# Designing a minibinder against an EthD family reductase

The starting design was an 85-residue minibinder that laid two helices against an EthD family reductase from Aneurinibacillus. All structures here are models, and the effects on binding were predicted from them rather than measured.

Target sequence: MVKVTVLLPKPENQQAFDDHYFSVHVPLVENLPQVQDVSILRTFEVQNMSIHPYIVAQFSFENREVMDQSLASAEGKALYADVSNLLDFLPHPPMILFAE

Starting binder sequence: NNEEERLSEEREFMESMMMYYNMMMNYMDLMAKFIERMIEEGADEEEVEEAIEDLEEFMIEQMEAFFRFIEKMERRRREAEEEQQ

Here is the predicted structure of the unmutated complex.
Amino acid sequence: MVKVTVLLPKPENQQAFDDHYFSVHVPLVENLPQVQDVSILRTFEVQNMSIHPYIVAQFSFENREVMDQSLASAEGKALYADVSNLLDFLPHPPMILFAE
Amino acid sequence: NNEEERLSEEREFMESMMMYYNMMMNYMDLMAKFIERMIEEGADEEEVEEAIEDLEEFMIEQMEAFFRFIEKMERRRREAEEEQQ
Repeated sequence: MVKVTVLLPKPENQQAFDDHYFSVHVPLVENLPQVQDVSILRTFEVQNMSIHPYIVAQFSFENREVMDQSLASAEGKALYADVSNLLDFLPHPPMILFAE
Repeated sequence: NNEEERLSEEREFMESMMMYYNMMMNYMDLMAKFIERMIEEGADEEEVEEAIEDLEEFMIEQMEAFFRFIEKMERRRREAEEEQQ
């Protein structure tokens, strides 16, 4: 089981970010081939971090090969392209963790 | 003090640019590995050329987005300097 965790910082315009993120970006994550367990959580408290995550997004794949194939697909390319659009709202890029 | 603030803002700017650069380079590496796998699995020359062209086009789009991000971060830095005057 491979889990991807994405930490998104607090956006400059929260309403505009939320509108795009939940109507455009989240569906792109859900459309990833063979993705499992998509979870989107807002933080209510952050401790001992130098950055302040606004959203914790998590999703899983069966293994690293399945993840690599999914991210390299047309759906993965569309998702990555939209991360560039998210950066219009964010003070810095998201932090991404890959774990198994 | 203004120098400490300026240095801190420059560090944050550089860190954000490096984070974007790293994201872009990591995705390029993923795509390159998949093209290599296409070759290993016997994809013909035309299929490989099309995949390379698609990656090149995508990379141009990501470079444009990267410059837009850089321009945004530079604009924020200039606005912060003007507010201190």

Binder helix 1 ran from the target's H92–M95 segment, past Y80, to E65–A72. Along it, M23 rested on target V83, P93 and P94, and Y27 on target Y80. Helix 2 set F58 against target K77 and Y80, while its R68, K72 and R76 formed salt bridges with target D88 or E12.

Each variant was made from the best design so far, the incumbent, and compared with it. Mutations always refer to the binder.

## 1. R37H, R68N, R76P

The first variant ranked worse and was discarded. The three arginines had paired with target E65, D88 and E12, respectively, and the new binder could not be placed reliably. Lost charge pairing may have contributed, as may proline's tendency to break a helix.

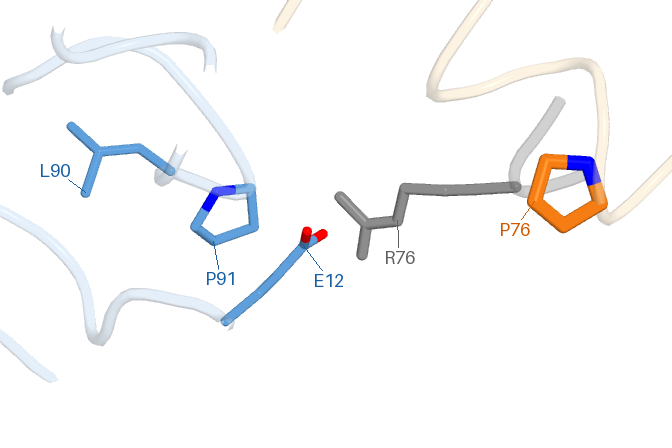
R76P is shown near target E12, L90 and P91, with the old side chain gray, the new one orange and target residues blue, as in the other close-ups. Throughout, dashed lines are the polar contacts of just the one model drawn; the text follows the consensus of the predictions, so the two can differ.

## 2. M24F, Y27L, A65Y

These mutations were predicted to weaken binding greatly, so the starting design stayed. In helix 1, M24 had made a backbone hydrogen bond to target Y80, and Y27 had lain against that residue. In helix 2, A65 had only grazed target S84. No dependable pose emerged, leaving both the lost ring and the added bulk as possible causes.

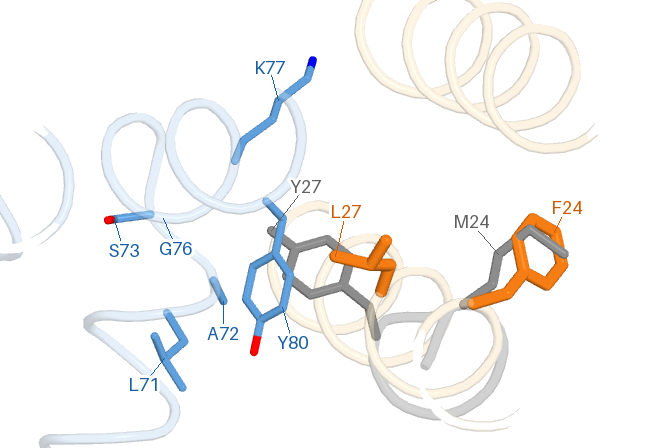
Y27L and M24F are shown with target L71, K77 and Y80.

## 3. Y20H, L30I, K72L

This combination ranked far worse and was dropped. Binder Y20 had hydrogen-bonded to target S84 and leaned on L87 and P93, while L30 had met target D68 and L71. Binder K72 had bonded to target E12 and the backbone of L87 and L90, which leucine's side chain cannot do. With the new pose uncertain, no one mutation could be blamed.

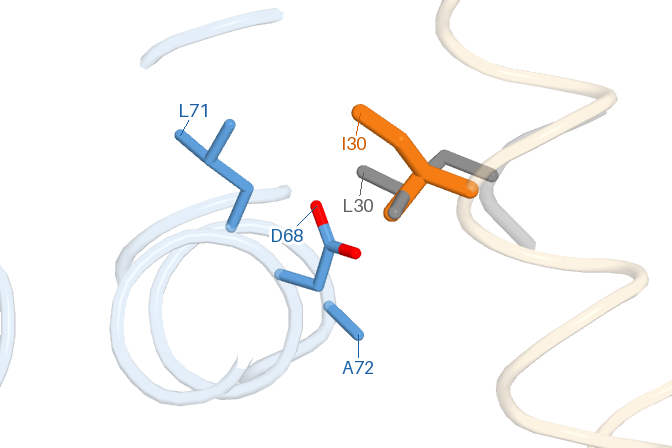
L30I is shown beside target D68, L71 and A72.

## 4. M23T

On its own, M23T was predicted to weaken binding and was not kept. Methionine had reached from helix 1 to target V83, P93 and P94, whereas threonine made no lasting contact. A short, polar side chain probably could not cover this nonpolar patch.

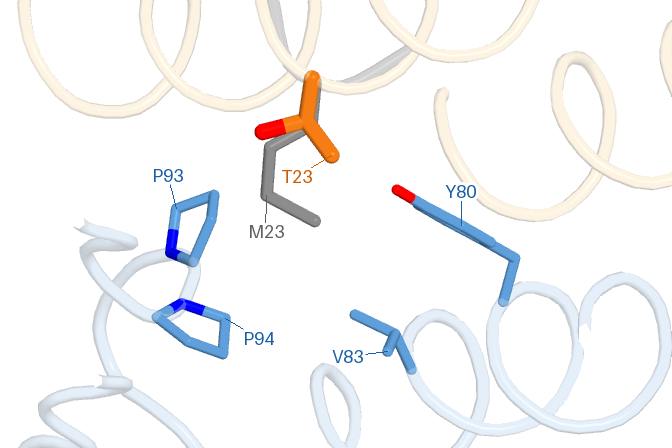
M23T is shown with target Y80, V83, P93 and P94.

## 5. E10R, S16N, F34V

Together, these helix 1 mutations ranked far better, and the variant became the incumbent. Serine 16 had touched only target H92, but asparagine also reached P93 and hydrogen-bonded to the P91 backbone. Valine 34 kept the contact with target A72 and added D68. Position 10 stayed clear of the target.

An amide suits the exposed backbone of a loop, so N16 was a plausible contributor, although the three effects were never separated.

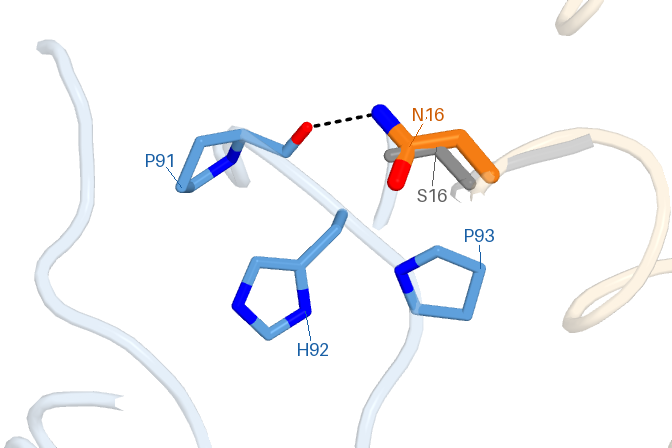
S16N is shown against target P91, H92 and P93.

## 6. F58W, R68A, R76S

Predicted binding weakened sharply with this helix 2 set, which was rejected. Tryptophan 58 still met target K77 but lost Y80. Binder A68 and S76 gave up the salt bridges to target D88 and E12, and S76 no longer reached the L90–P91 backbone. Either the larger ring's fit or the lost charges could have mattered.

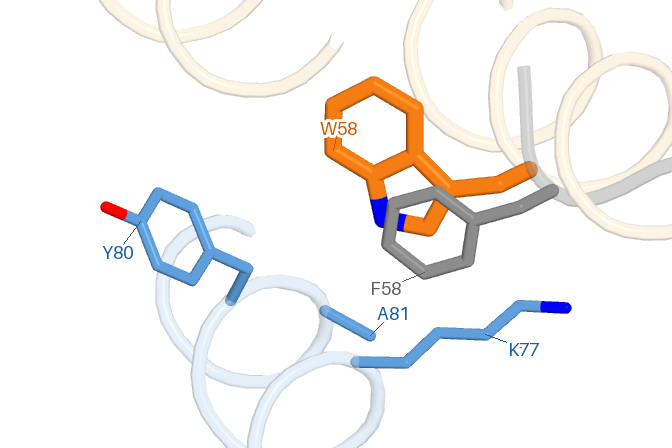
F58W is shown with target K77, Y80 and A81.

## 7. D54R, A65K, K72Q

The incumbent held, as this variant ranked worse. In helix 2, positions 54 and 65 had scarcely met the target. Now R54 reached target A72–A74 and K77, and K65 bonded to target S84, N85 and D88. However, Q72 lost lysine's hold on the target backbone at L87, D88 and L90. The binder shifted, and its N16 left target P91–P93. The new contacts apparently did not repay those lost.

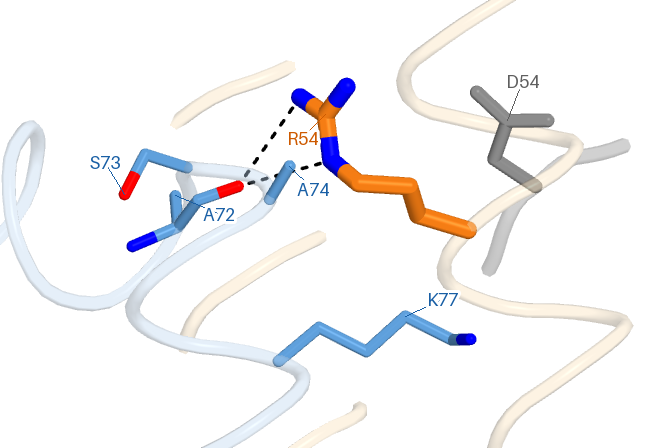
D54R is shown beside target A72, S73, A74 and K77.

## 8. M24A, A65T, K72Y

A large predicted weakening of binding ruled out this variant. It shortened binder residue 24 beside target Y80, put a branched side chain near target S84, and replaced the lysine that bonded to the backbone around target D88. The model found no convincing placement, so contacts could not explain the result.

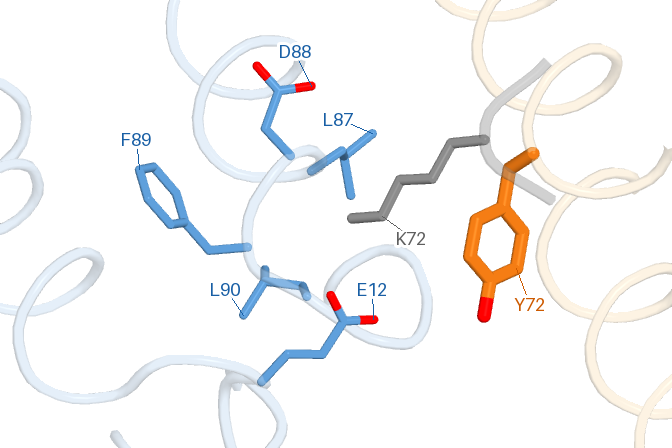
K72Y, with the variant laid onto the earlier design's pose, is shown near target E12 and L87–L90.

## 9. M31L

This single mutation was predicted to strengthen binding and was carried forward. Leucine touched target A72 and K77 from helix 1, just as methionine had. Elsewhere, binder Y27 gained contact with target K77, and M23 with V83. The less flexible leucine may have helped its neighbours settle.

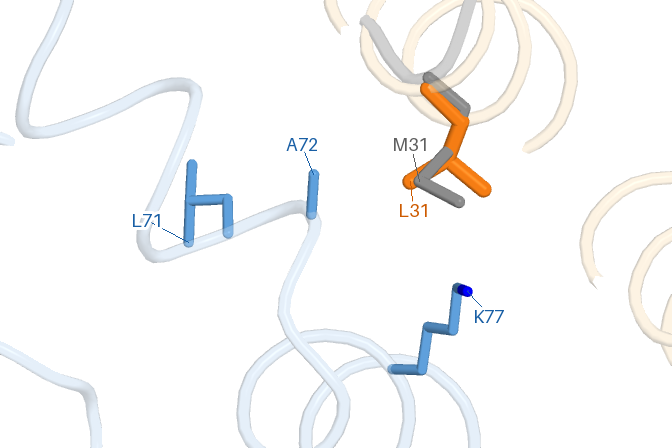
M31L is shown with target L71, A72 and K77.

## 10. Y27F

Y27F left the ranking essentially unchanged, and tyrosine was retained. Phenylalanine lost the hydrogen bonds to the target backbone at L71, G76 and K77, but still nestled among L71, K77 and Y80. The ring therefore seemed to matter more than its hydroxyl.

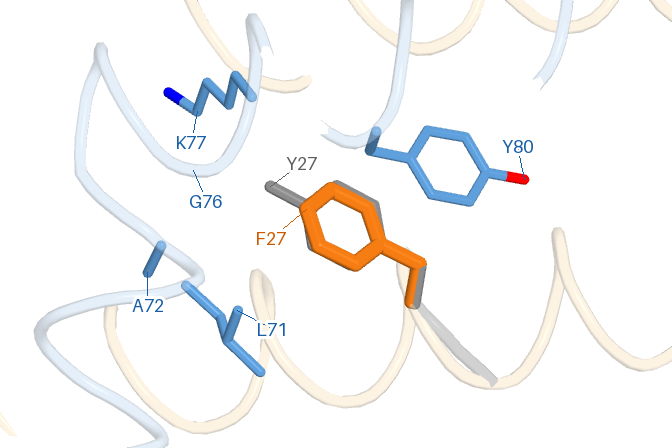
Y27F is shown among target L71, G76, K77 and Y80.

## 11. N16I, M19V, M23E

With these helix 1 mutations the design ranked worse and was set aside. Binder I16 kept target H92 but lost P93 and the bond to the P91 backbone, and V19 kept P93 but lost M95. Methionine 23 had covered target V83, P94 and I96, whereas glutamate only skimmed the surface. A charge probably suited that nonpolar patch poorly, though all three positions lost contact.

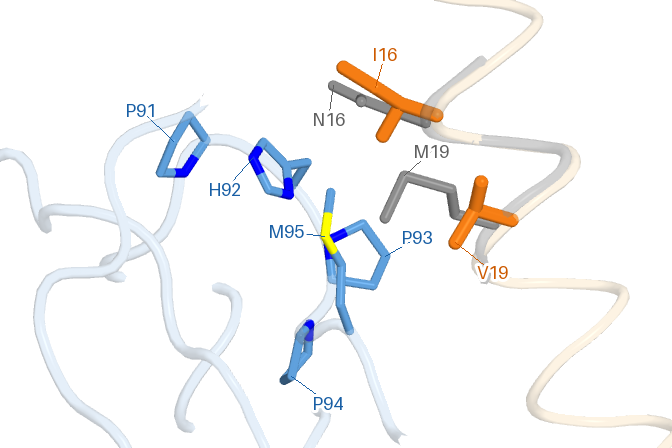
N16I and M19V are shown along target P91–M95.

## 12. F13G, L55D, F69Y

This trio was predicted to strengthen binding and replaced the incumbent. In helix 2, D55 formed a salt bridge with target K77, where leucine had made no stable contact, and Y69 stayed on target L87 but left P93. Position 13 remained off the interface, while binder K33 gained a salt bridge to target D68. The new charge pairs offered a likely explanation, but no mutation was tested alone.

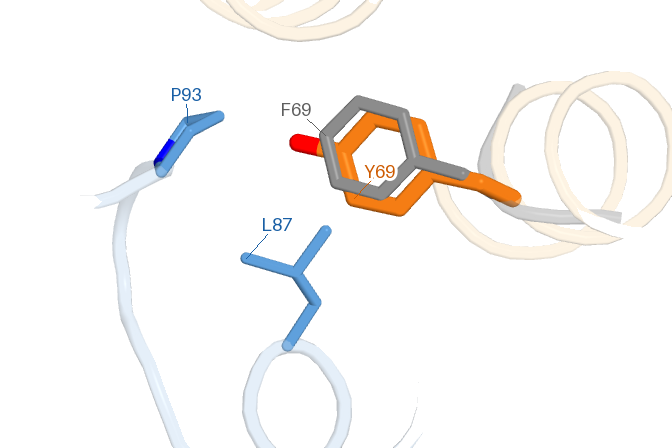
F69Y is shown with target L87 and P93.

## 13. M23L, Y27L, F58E

The resulting design ranked far worse and went no further. Binder M23 had rested on target P93 and P94, and both Y27 and F58 on target K77 and Y80. No trustworthy pose remained. Removing both rings plausibly undid the centre of the interface, although M23L may have shared the blame.

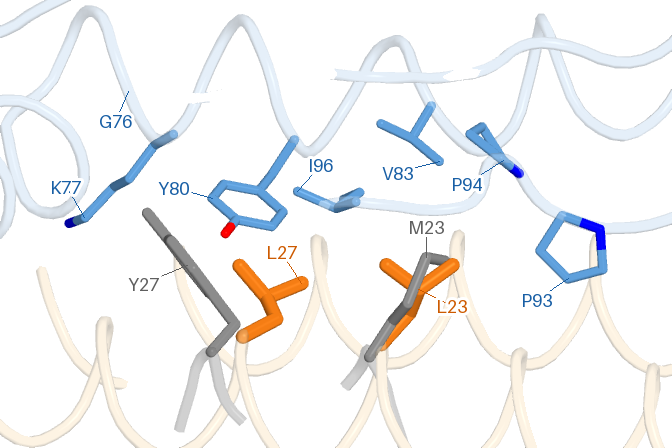
M23L and Y27L are shown with target K77, Y80, V83, P93 and P94.

## 14. M24L, K33R, R77V

Predicted binding was about the same, so the incumbent stayed. Binder L24 preserved the backbone hydrogen bond to target Y80 and also leaned on it. R33 kept the salt bridge to target D68, and binder position 77 lay outside the interface throughout. The replacements apparently did much the same work as the originals.

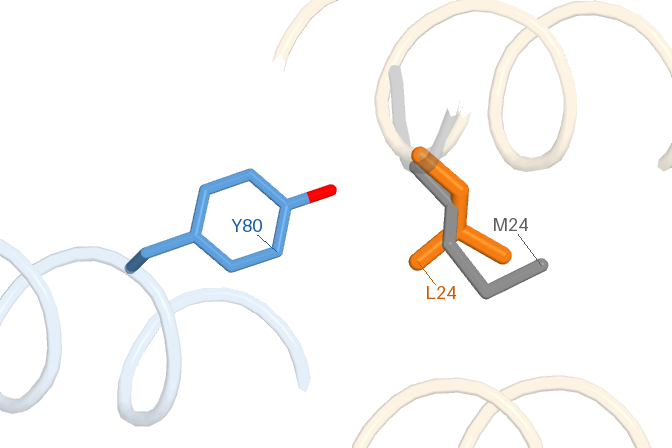
M24L is shown beside target Y80.

## 15. M24L, A65N, K72L

This variant ranked level with the incumbent and was not adopted. Binder L24 again kept the bond to target Y80, and N65 sat more firmly on target S84 than alanine had. L72 lost the salt bridge to target D88. That bridge seemed dispensable here, unless the other mutations offset its loss.

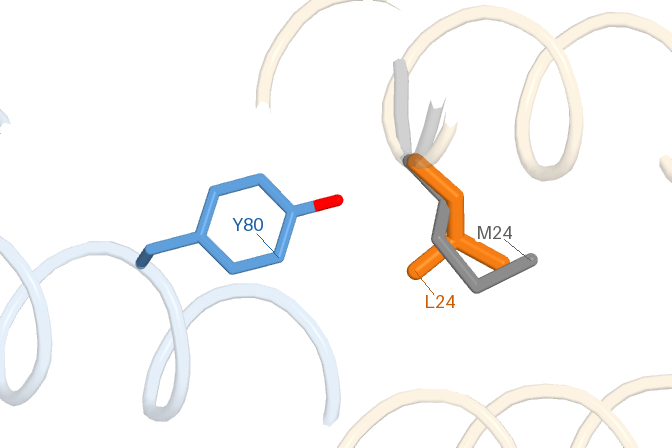
M24L is shown next to target Y80.

## 16. F58A

F58A alone was predicted to weaken binding greatly, and phenylalanine stayed. Its ring had spanned target K77, Y80 and A81, none of which alanine held. Binder M24, Y27 and Q62 also lost contacts there, suggesting that the ring supported the packing of both helices.

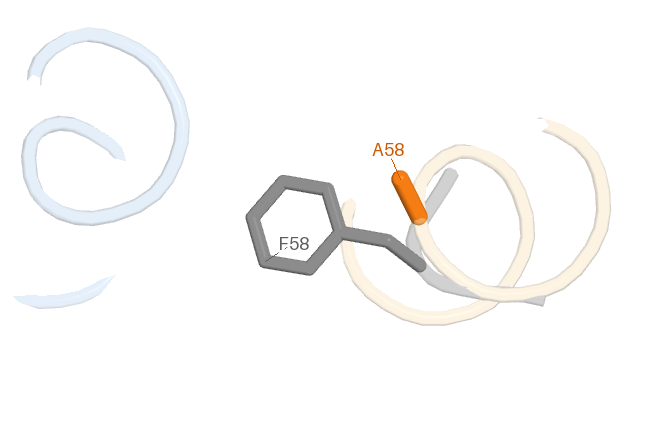
F58A is shown with the old binder laid onto the new pose and no target residue close enough to draw.

## 17. L30I

The ranking hardly moved with L30I, so leucine remained. Isoleucine kept target D68 and L71 but lost A72. This part of helix 1 seemed to accept either shape, hinting that the other mutations drove the result of variant 3, albeit in a different background.

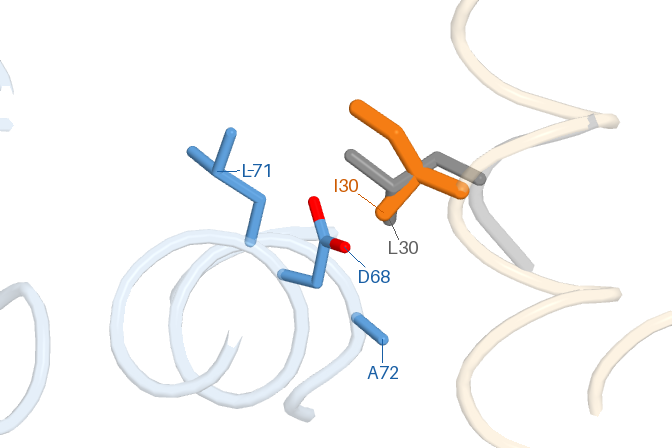
L30I is shown against target D68, L71 and A72.

## The final design

Variant 12 was the best overall, combining E10R, F13G, S16N, M31L, F34V, L55D and F69Y. It ranked far better than the start, and its interface was modelled with confidence.

Final binder sequence: NNEEERLSERREGMENMMMYYNMMMNYMDLLAKVIERMIEEGADEEEVEEAIEDDEEFMIEQMEAFFRYIEKMERRRREAEEEQQ

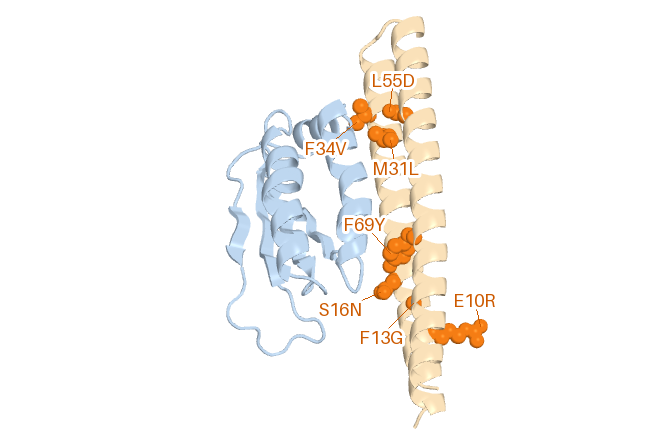
The final complex is shown with the target pale blue, the binder pale orange and the side chains that differ from the start as orange spheres.

## What the target wants

The predictions favored aromatic rings around target K77 and Y80: phenylalanine at binder position 58, and tyrosine or phenylalanine at 27. They also favored a long, nonpolar methionine at 23, over target P93 and P94. Leucine was preferred to methionine at 31, beside target A72, while 30 accepted leucine or isoleucine and 24 methionine or leucine.

Around this core, the better designs carried binder N16 against the target P91 backbone, V34 against target D68 and A72, and D55 opposite target K77, though each arrived with other mutations. Positive side chains at binder 33 and 37 matched target D68 and E65.

The clearest changes to avoid were alanine at 58 and threonine at 23. With less certainty, the predictions also disfavored leucine at 27, glutamate at 23 or 58, tryptophan at 58, and removing several of the binder's interface arginines at once.